A phenylalanine, lying one helical turn from a tryptophan amid charged side chains, was the most distinctive residue of the site examined here on bacteriohemerythrin from Methylococcus capsulatus.

Target sequence: MALMTWTAAEFGTNVGFADDQHKTIFDMVNKLHDTAATGNRSEIGKQLDALIDYVVMHFKSEETEMQKKGYADFAAHKAEHDKLVGVCADLQKKFHAGEAEVNQDTTRFVRDWLVNHIPKVDKLYGPCLSA

The starting design, an 80-residue helical minibinder, had this sequence: SLEKFYKKLAKKFLKKIKKAKKKYKDFEESALNVAYSLAEKAFEEDNPKKAAIKLDQAMDFYAFALPNGKEEVIEFLKSQ

Structure prediction before any mutation:
């Protein structure tokens, strides 16, 4: 059973690009979750880098659209993004230095952040960004 | 020994995480659960370098989970 499954009922934002990018993130997290169980640091590192790069691009896409549309809660929303990006960047640096591990607890953390963020925070921009 | 040191440190940090989990819900509790799992693995780890890595990660998640988490980790380490 996959760690994450995207459904419109739970995760739909009514913003097409965001929904599509969220689905891609879920697939990348699921792949990393399974790979983390193997202990293969080379593959884990490659997938970790790809996931972080995609998440950063995704947040920039959302933030750019929020700014273009004048979304009132942009600053608060970006602050949540920046906090996760900081944690991810620190983890990435430490992982490649041999000073951190990426395991299935790591991917469960990412899942739990997304499960809280997308339905409670991203969905709020739907009316503004879809207009 | 370093093994005994890190097992004792992990055990103490597990108690700190357990207390914090009584106070927090939702995302904070989820992040504390990750910290708890990592600290458990550090306690079970016989290799002191690997135990230290796992425990450091547990402390990172604790610090991320809570408003004053970094300060609490610093105070915890000072008391050791």

All structures and binding effects described here were computed, and none was measured. The starting design, which could not be placed reliably on the target, served as the first incumbent. A script made each candidate by mutating the incumbent, the best design so far, and the two were then compared.

## Candidate 1

Ser37Tyr/Asp56Glu/Phe61Ile lowered the predicted affinity and was discarded. It put a large ring on binder helix 2, while on helix 3 it lengthened an acid and replaced a ring with a branched side chain. Neither design had a dependable position on the target, so contacts could not explain the difference.

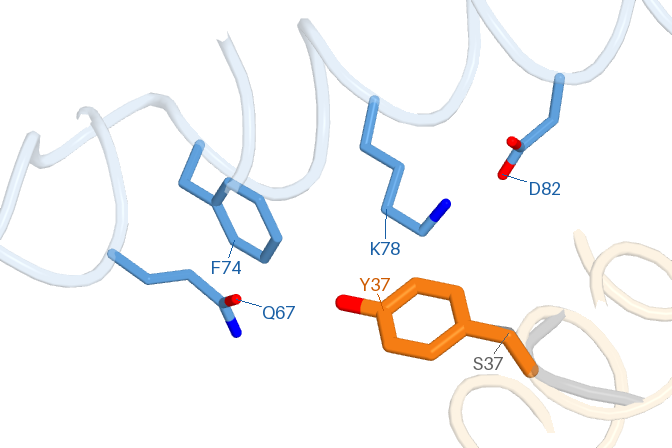
Ser37Tyr near target Gln67, Phe74, Lys78 and Asp82, with the old binder overlaid on the new pose, the old side chain gray, the new one orange and target residues blue. In every panel, a dashed line is a polar contact in that particular model; the text follows the consensus of the predictions, so the two can differ.

## Candidate 2

Ser30Arg/Val34Tyr/Gln57Arg was predicted to be harmful. All three side chains grew, two on helix 2 and one on helix 3, and the arginines added positive charge. The binding geometry remained uncertain, and the starting design stayed the incumbent.

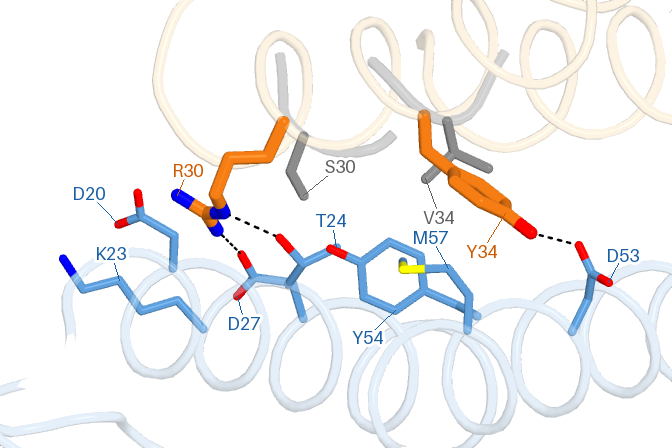
Ser30Arg and Val34Tyr, overlaid in the new pose near target Asp20, Asp27, Tyr54 and Met57.

## Candidate 3

With Lys41Arg/Asp60Gln/Phe64Glu, the modelled interaction got weaker. Helix 2 kept its positive charge, while helix 3 lost one acid and gained another in place of an aromatic ring. Again there was no trustworthy interface to interpret, and the mutations were dropped.

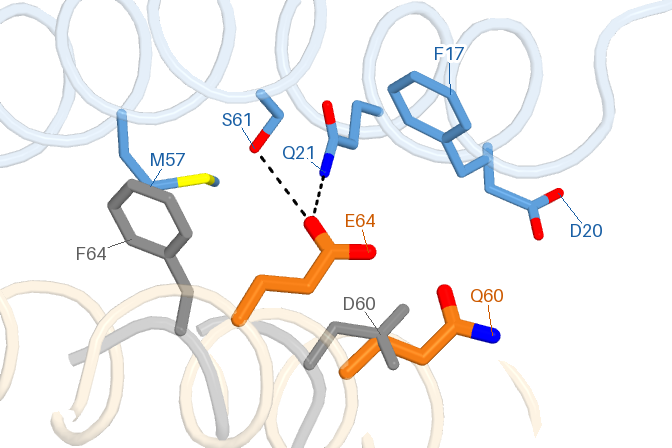
Phe64Glu and Asp60Gln, overlaid in the new pose near target Phe17, Asp20, Gln21 and Met57.

## Candidate 4

Ala31Gly/Val34Ala gave a far higher predicted affinity and became the incumbent. The binder now took up a definite position, with Ala34 of helix 2 resting against target Phe109, the site's distinctive phenylalanine, and binder Gly31 just grazing the same residue.

Both mutations removed bulk, which probably let the helix approach the ring more closely. Valine branches right beside the backbone, whereas alanine offers a low, nonpolar surface for a ring to lie on. Because the mutations came together, neither could be credited alone.

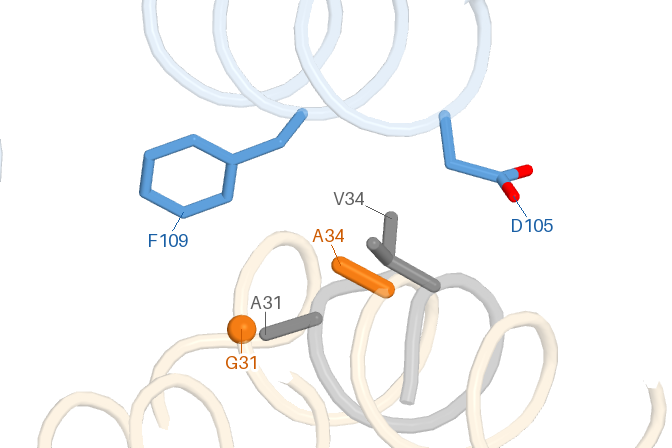
Val34Ala and Ala31Gly with target Asp105 and Phe109.

## Candidate 5

Lys41Glu/Ile53Asn/Phe64Asp was expected to be a much weaker binder and was rejected. In the incumbent, Lys41 formed a salt bridge with target Asp105, and Ile53 lay against target Ala100. Binder Phe64 nestled among target Lys83, Val87, Phe109 and Trp113, with a backbone hydrogen bond to that lysine. Reversing a paired charge and making two hydrophobic contacts polar could each have contributed to the loss of a defined pose.

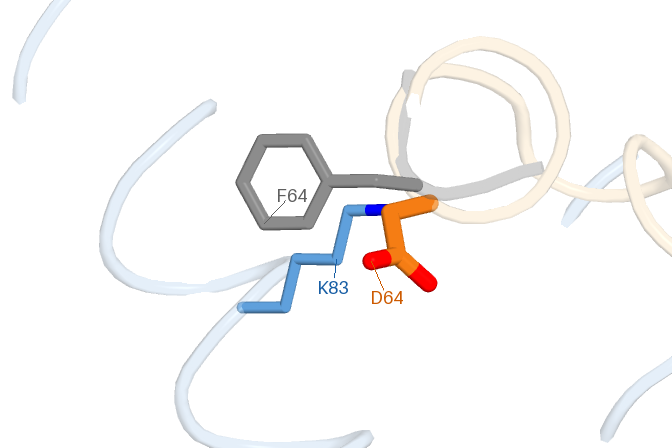
Phe64Asp, overlaid in the new pose near target Lys83.

## Candidate 6

Predicted affinity fell sharply with Ala34Glu/Phe61Leu/Phe64Pro. All three original residues had touched target Phe109, and without them the binder had no reliable placement. Glutamate brought charge and bulk to a close nonpolar contact, two aromatic rings disappeared, and proline may have distorted helix 3. Candidate 4 remained the incumbent.

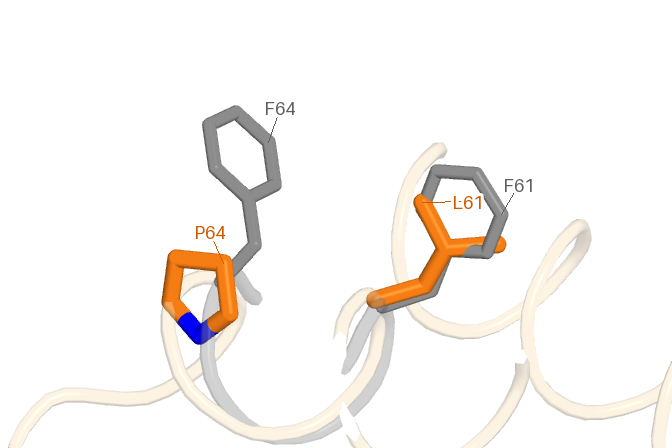
Phe64Pro and Phe61Leu, overlaid in the new pose with no target residue close enough to draw.

## Candidate 7

Gly31Ala/Ile53Met weakened the modelled interaction and was not kept. Binder Ala31 pressed against target Phe109, which glycine had only brushed, and Met53 on helix 3 reached beyond target Ala100 to its loop neighbors Glu99 and Glu101. Meanwhile, binder Asp56 lost its salt bridge to target Lys94. The larger side chains may have shifted the binder, adding contact without improving the fit.

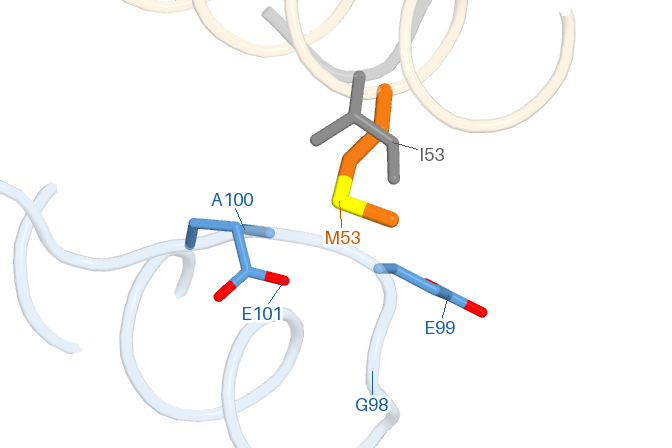
Ile53Met with target Gly98, Glu99, Ala100 and Glu101.

## Candidate 8

Glu3Lys/Tyr24Asn/Lys54Leu was predicted to be helpful, and all three mutations were carried forward. Binder position 3, in helix 1, and position 24, in a loop, made no lasting target contact before or after. Leu54 on helix 3 gained only a glancing contact with target Asn103, too little to explain the improvement with confidence.

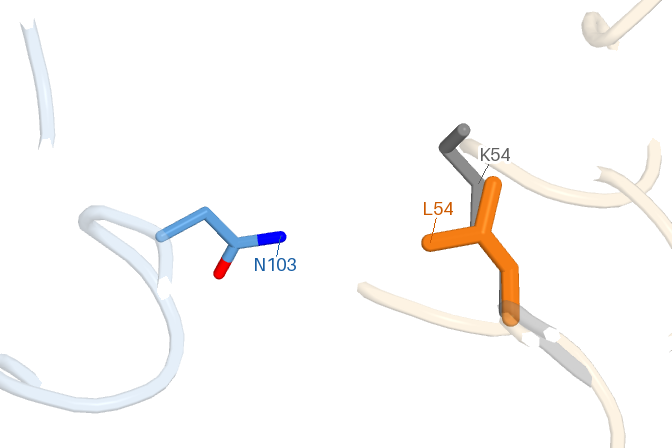
Lys54Leu with target Asn103.

## Candidate 9

The modelled interaction became much weaker with Gly31Glu/Ser37His/Gln57Lys, which was discarded. Binder Ser37 had made a hydrogen bond to target Asp105, while binder Gln57 had lain along target Ala100 and Glu101, bonding to the latter's backbone. The candidate had no settled pose. Its replacements may have failed to reproduce those bonds, and glutamate at position 31 probably crowded target Phe109.

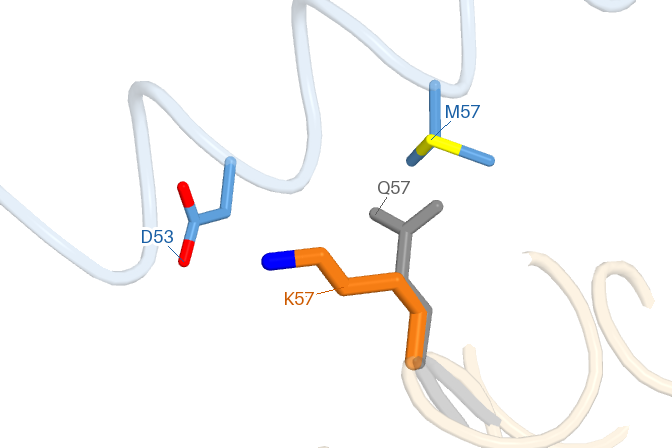
Gln57Lys, overlaid in the new pose near target Asp53 and Met57.

## Candidate 10

Ser30Tyr/Ile53Arg/Gln57His was predicted to be very harmful, leaving the incumbent unchanged. The binder's small Ser30 had fitted against target Phe109, Asp112 and Trp113, where tyrosine may have lacked room. On helix 3, arginine replaced the nonpolar partner of target Ala100, and histidine altered the reach of the side chain that had bonded to target Glu101. No dependable binding geometry survived.

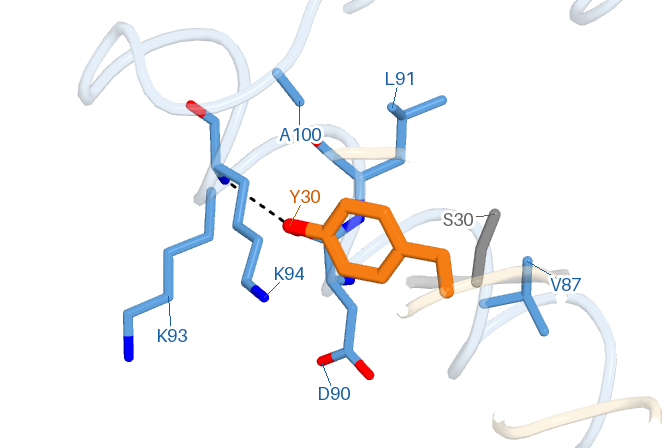
Ser30Tyr, overlaid in the new pose near target Val87, Asp90, Leu91 and Lys94.

## Candidate 11

Lys41Glu/Ile53Ala had a far lower predicted affinity and was rejected. The salt-bridge partner of target Asp105 became an acid likely to repel it, and the side chain covering target Ala100 was shortened. As in candidate 5, the placement became uncertain, but both candidates changed positions 41 and 53 together, so their effects could not be separated.

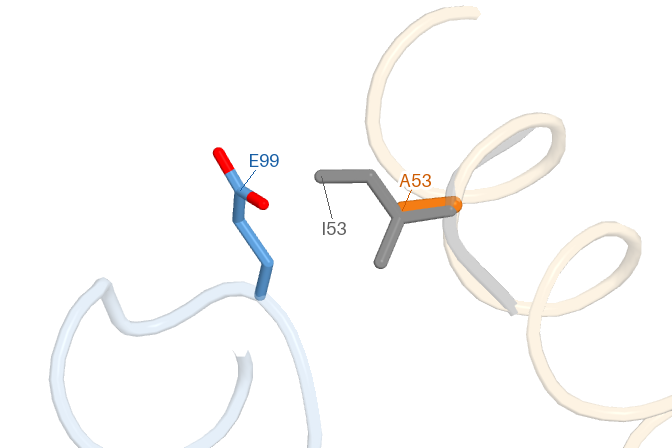
Ile53Ala, overlaid in the new pose near target Glu99.

## Candidate 12

Glu44Lys/Asp56Asn/Glu75Asp was expected to be a stronger binder and took over as the incumbent. Binder Asp56 had formed a salt bridge with target Lys94, whereas Asn56 had no persistent partner. Positions 44 and 75, on helices 2 and 4, had none in either design.

The contacts therefore did not explain the gain, although they showed that this bridge was dispensable here. One possibility was that a more positive binder suited the site's several acidic residues.

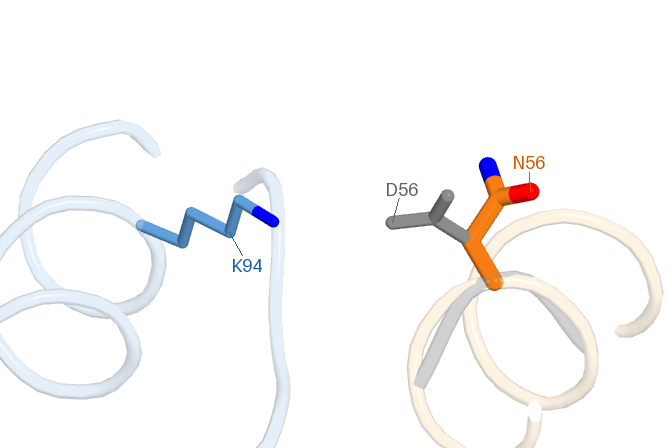
Asp56Asn with target Lys94.

## Candidate 13

With Gly31Ala/Glu71Lys, predicted affinity was much lower, and the incumbent stood. Position 71, on helix 4, stayed out of the interface. Binder Ala31 and Phe27 now leaned on target Phe109, with Phe27 also reaching target Lys83, and binder Asp26 paired with target Lys120. In exchange, binder Ser30 and Ala34 came away from target Phe109, and Ser30 also left target Trp113.

Both candidates that restored Ala31 had thus fared worse. Neither isolated it, but together they suggested that one methyl group could disturb the seating of helix 2.

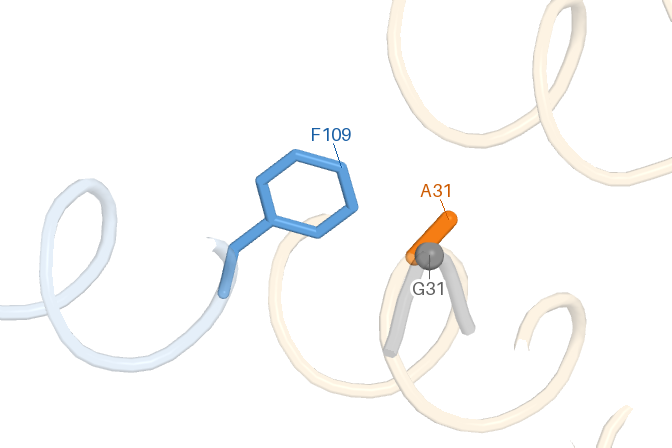
Gly31Ala with target Phe109.

## Candidate 14

Leu32Phe strengthened the modelled interaction and was retained. Neither side chain at this helix 2 position made steady contact with the target, but the neighboring binder residue, Asn33, gained a hydrogen bond to target Asp112. As the only mutation, Leu32Phe could be credited with the gain. Its effect was presumably indirect, perhaps through packing within the binder that adjusted the helix.

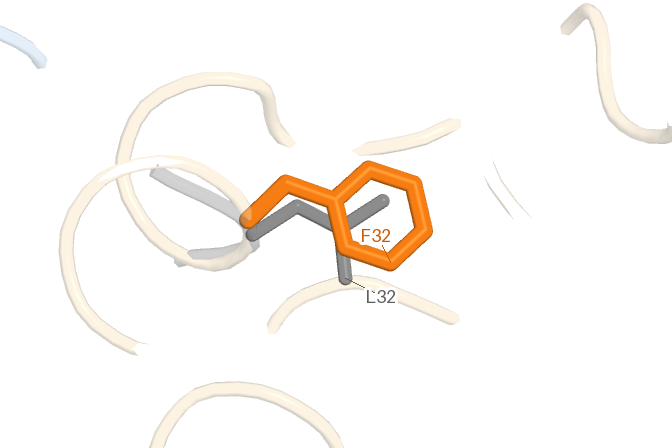
Leu32Phe, with no target residue near enough to draw.

## Candidate 15

Phe43Leu/Gln57Ala/Phe64Ser was expected to be a weaker binder and was set aside. Position 43 had no regular target partner in either form, but helix 3 lost both its hydrogen bond to target Glu101 and its ring beside target Phe109 and Trp113. The binder moved elsewhere, with Ser64 hydrogen bonding to target Lys31, Glu43 and Gln47, and Ala57 skimming target Ala50. These new contacts apparently did not make up for the original ones.

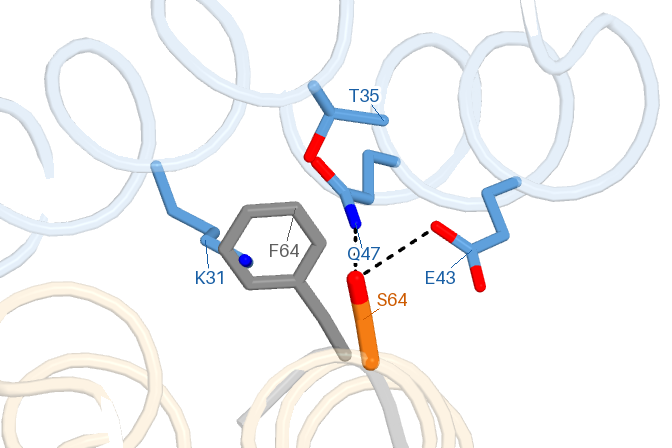
Phe64Ser, overlaid in the new pose near target Lys31, Thr35, Glu43 and Gln47.

## Candidate 16

Glu28Ser/Phe61Ile was predicted to be severely harmful and was dropped. Glu28, in a binder loop, had only lightly touched target Lys83 and Trp113, whereas binder Phe61 had sat against target Phe109. Losing that aromatic pairing was a plausible reason why no clear pose remained, although an effect of the loop mutation could not be excluded.

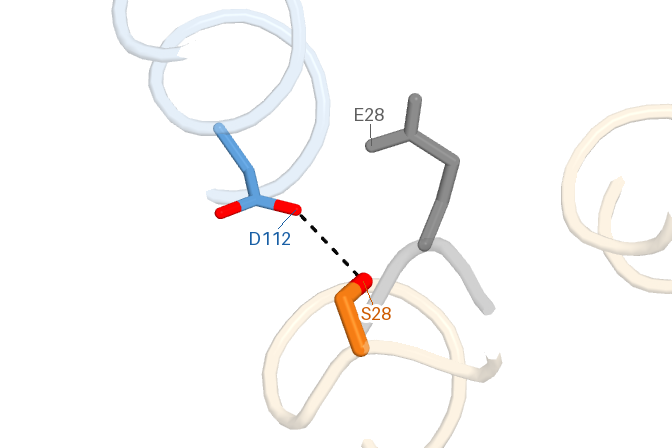
Glu28Ser, overlaid in the new pose near target Asp112.

## Candidate 17

Ser30Lys/Gln57Phe/Phe61Ile made the modelled interaction far weaker, so candidate 14 stayed the incumbent. A long lysine replaced the compact serine beside target Phe109 and Trp113, and the ring of binder Phe57 could not hydrogen bond to target Glu101. Isoleucine again removed the ring at position 61. Any of these could have left the binder without a convincing placement.

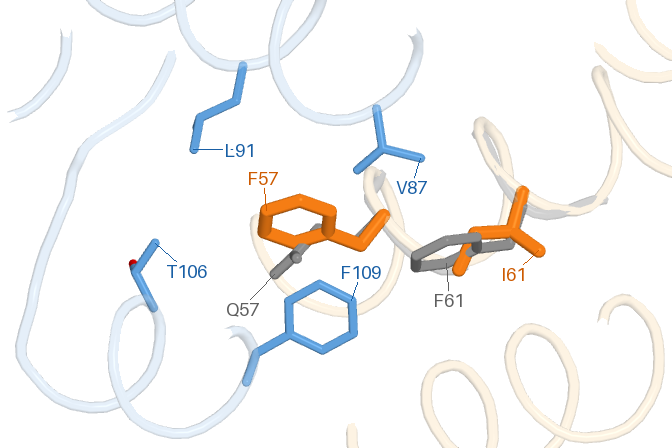
Gln57Phe and Phe61Ile, overlaid in the new pose near target Val87, Leu91, Thr106 and Phe109.

## Candidate 18

Glu28Phe greatly lowered the predicted affinity and was rejected. Where glutamate had made only marginal contact, the new ring lay against target Phe109 and Trp113, and binder Ser30 gained a hydrogen bond to the backbone of target Phe109. However, Ser30 lost its contact with target Trp113, binder Asn33 its bond to target Asp112, and binder Ala34 its packing against target Phe109. The loop's new ring seemed to compete with helix 2 for the same surface.

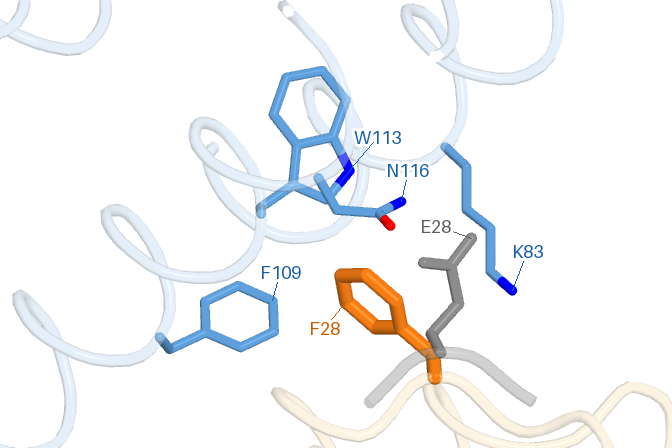
Glu28Phe with target Lys83, Phe109, Trp113 and Asn116.

## The resulting design

Candidate 14 was the best overall, with a far higher predicted affinity than the start and a confidently modelled interface. It carried Glu3Lys/Tyr24Asn/Ala31Gly/Leu32Phe/Val34Ala/Glu44Lys/Lys54Leu/Asp56Asn/Glu75Asp.

Final sequence: SLKKFYKKLAKKFLKKIKKAKKKNKDFEESGFNAAYSLAEKAFKEDNPKKAAILLNQAMDFYAFALPNGKEEVIDFLKSQ

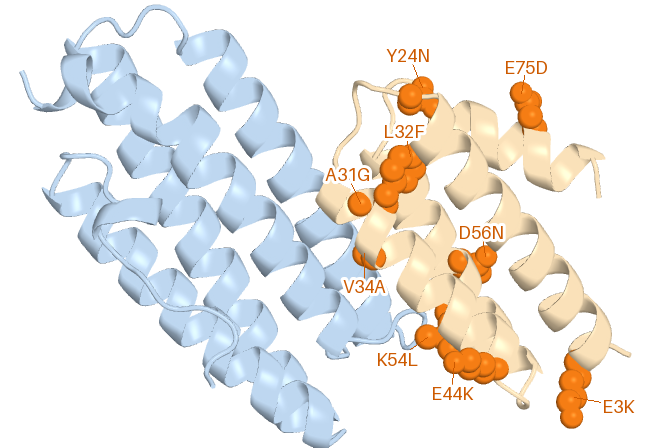
The final complex, with the target pale blue, the binder pale orange and side chains that differ from the start as orange spheres.

The predictions favored a binder that made room for target Phe109 and then surrounded it. Helix 2 supplied the small residues Ser30, Gly31 and Ala34, and helix 3 supplied the rings of Phe61 and Phe64, the latter also meeting target Lys83, Val87 and Trp113. Binder Phe32 appeared to help indirectly.

Around this center, the favored design matched the target's acids with hydrogen-bond donors and positive charge: Asn33 for target Asp112, and Ser37 and Lys41 for target Asp105, against which binder Leu38 also rested. Along the target loop, it placed the nonpolar Ile53 on target Ala100 and the amide of Gln57 at the backbone of target Glu101. Binder Asp60 paired with target Lys94, though close to the like charge of target Asp90.

Most of these preferences were inferred from combined mutations. Within that limit, the predictions argued against bulk at binder positions 30, 31 and 34, an acid at 41, replacement of Ile53 or Gln57, and loss of the rings at 61 and 64. They also disfavored a phenylalanine at 28, whose added contacts came at the expense of the close fit around target Phe109.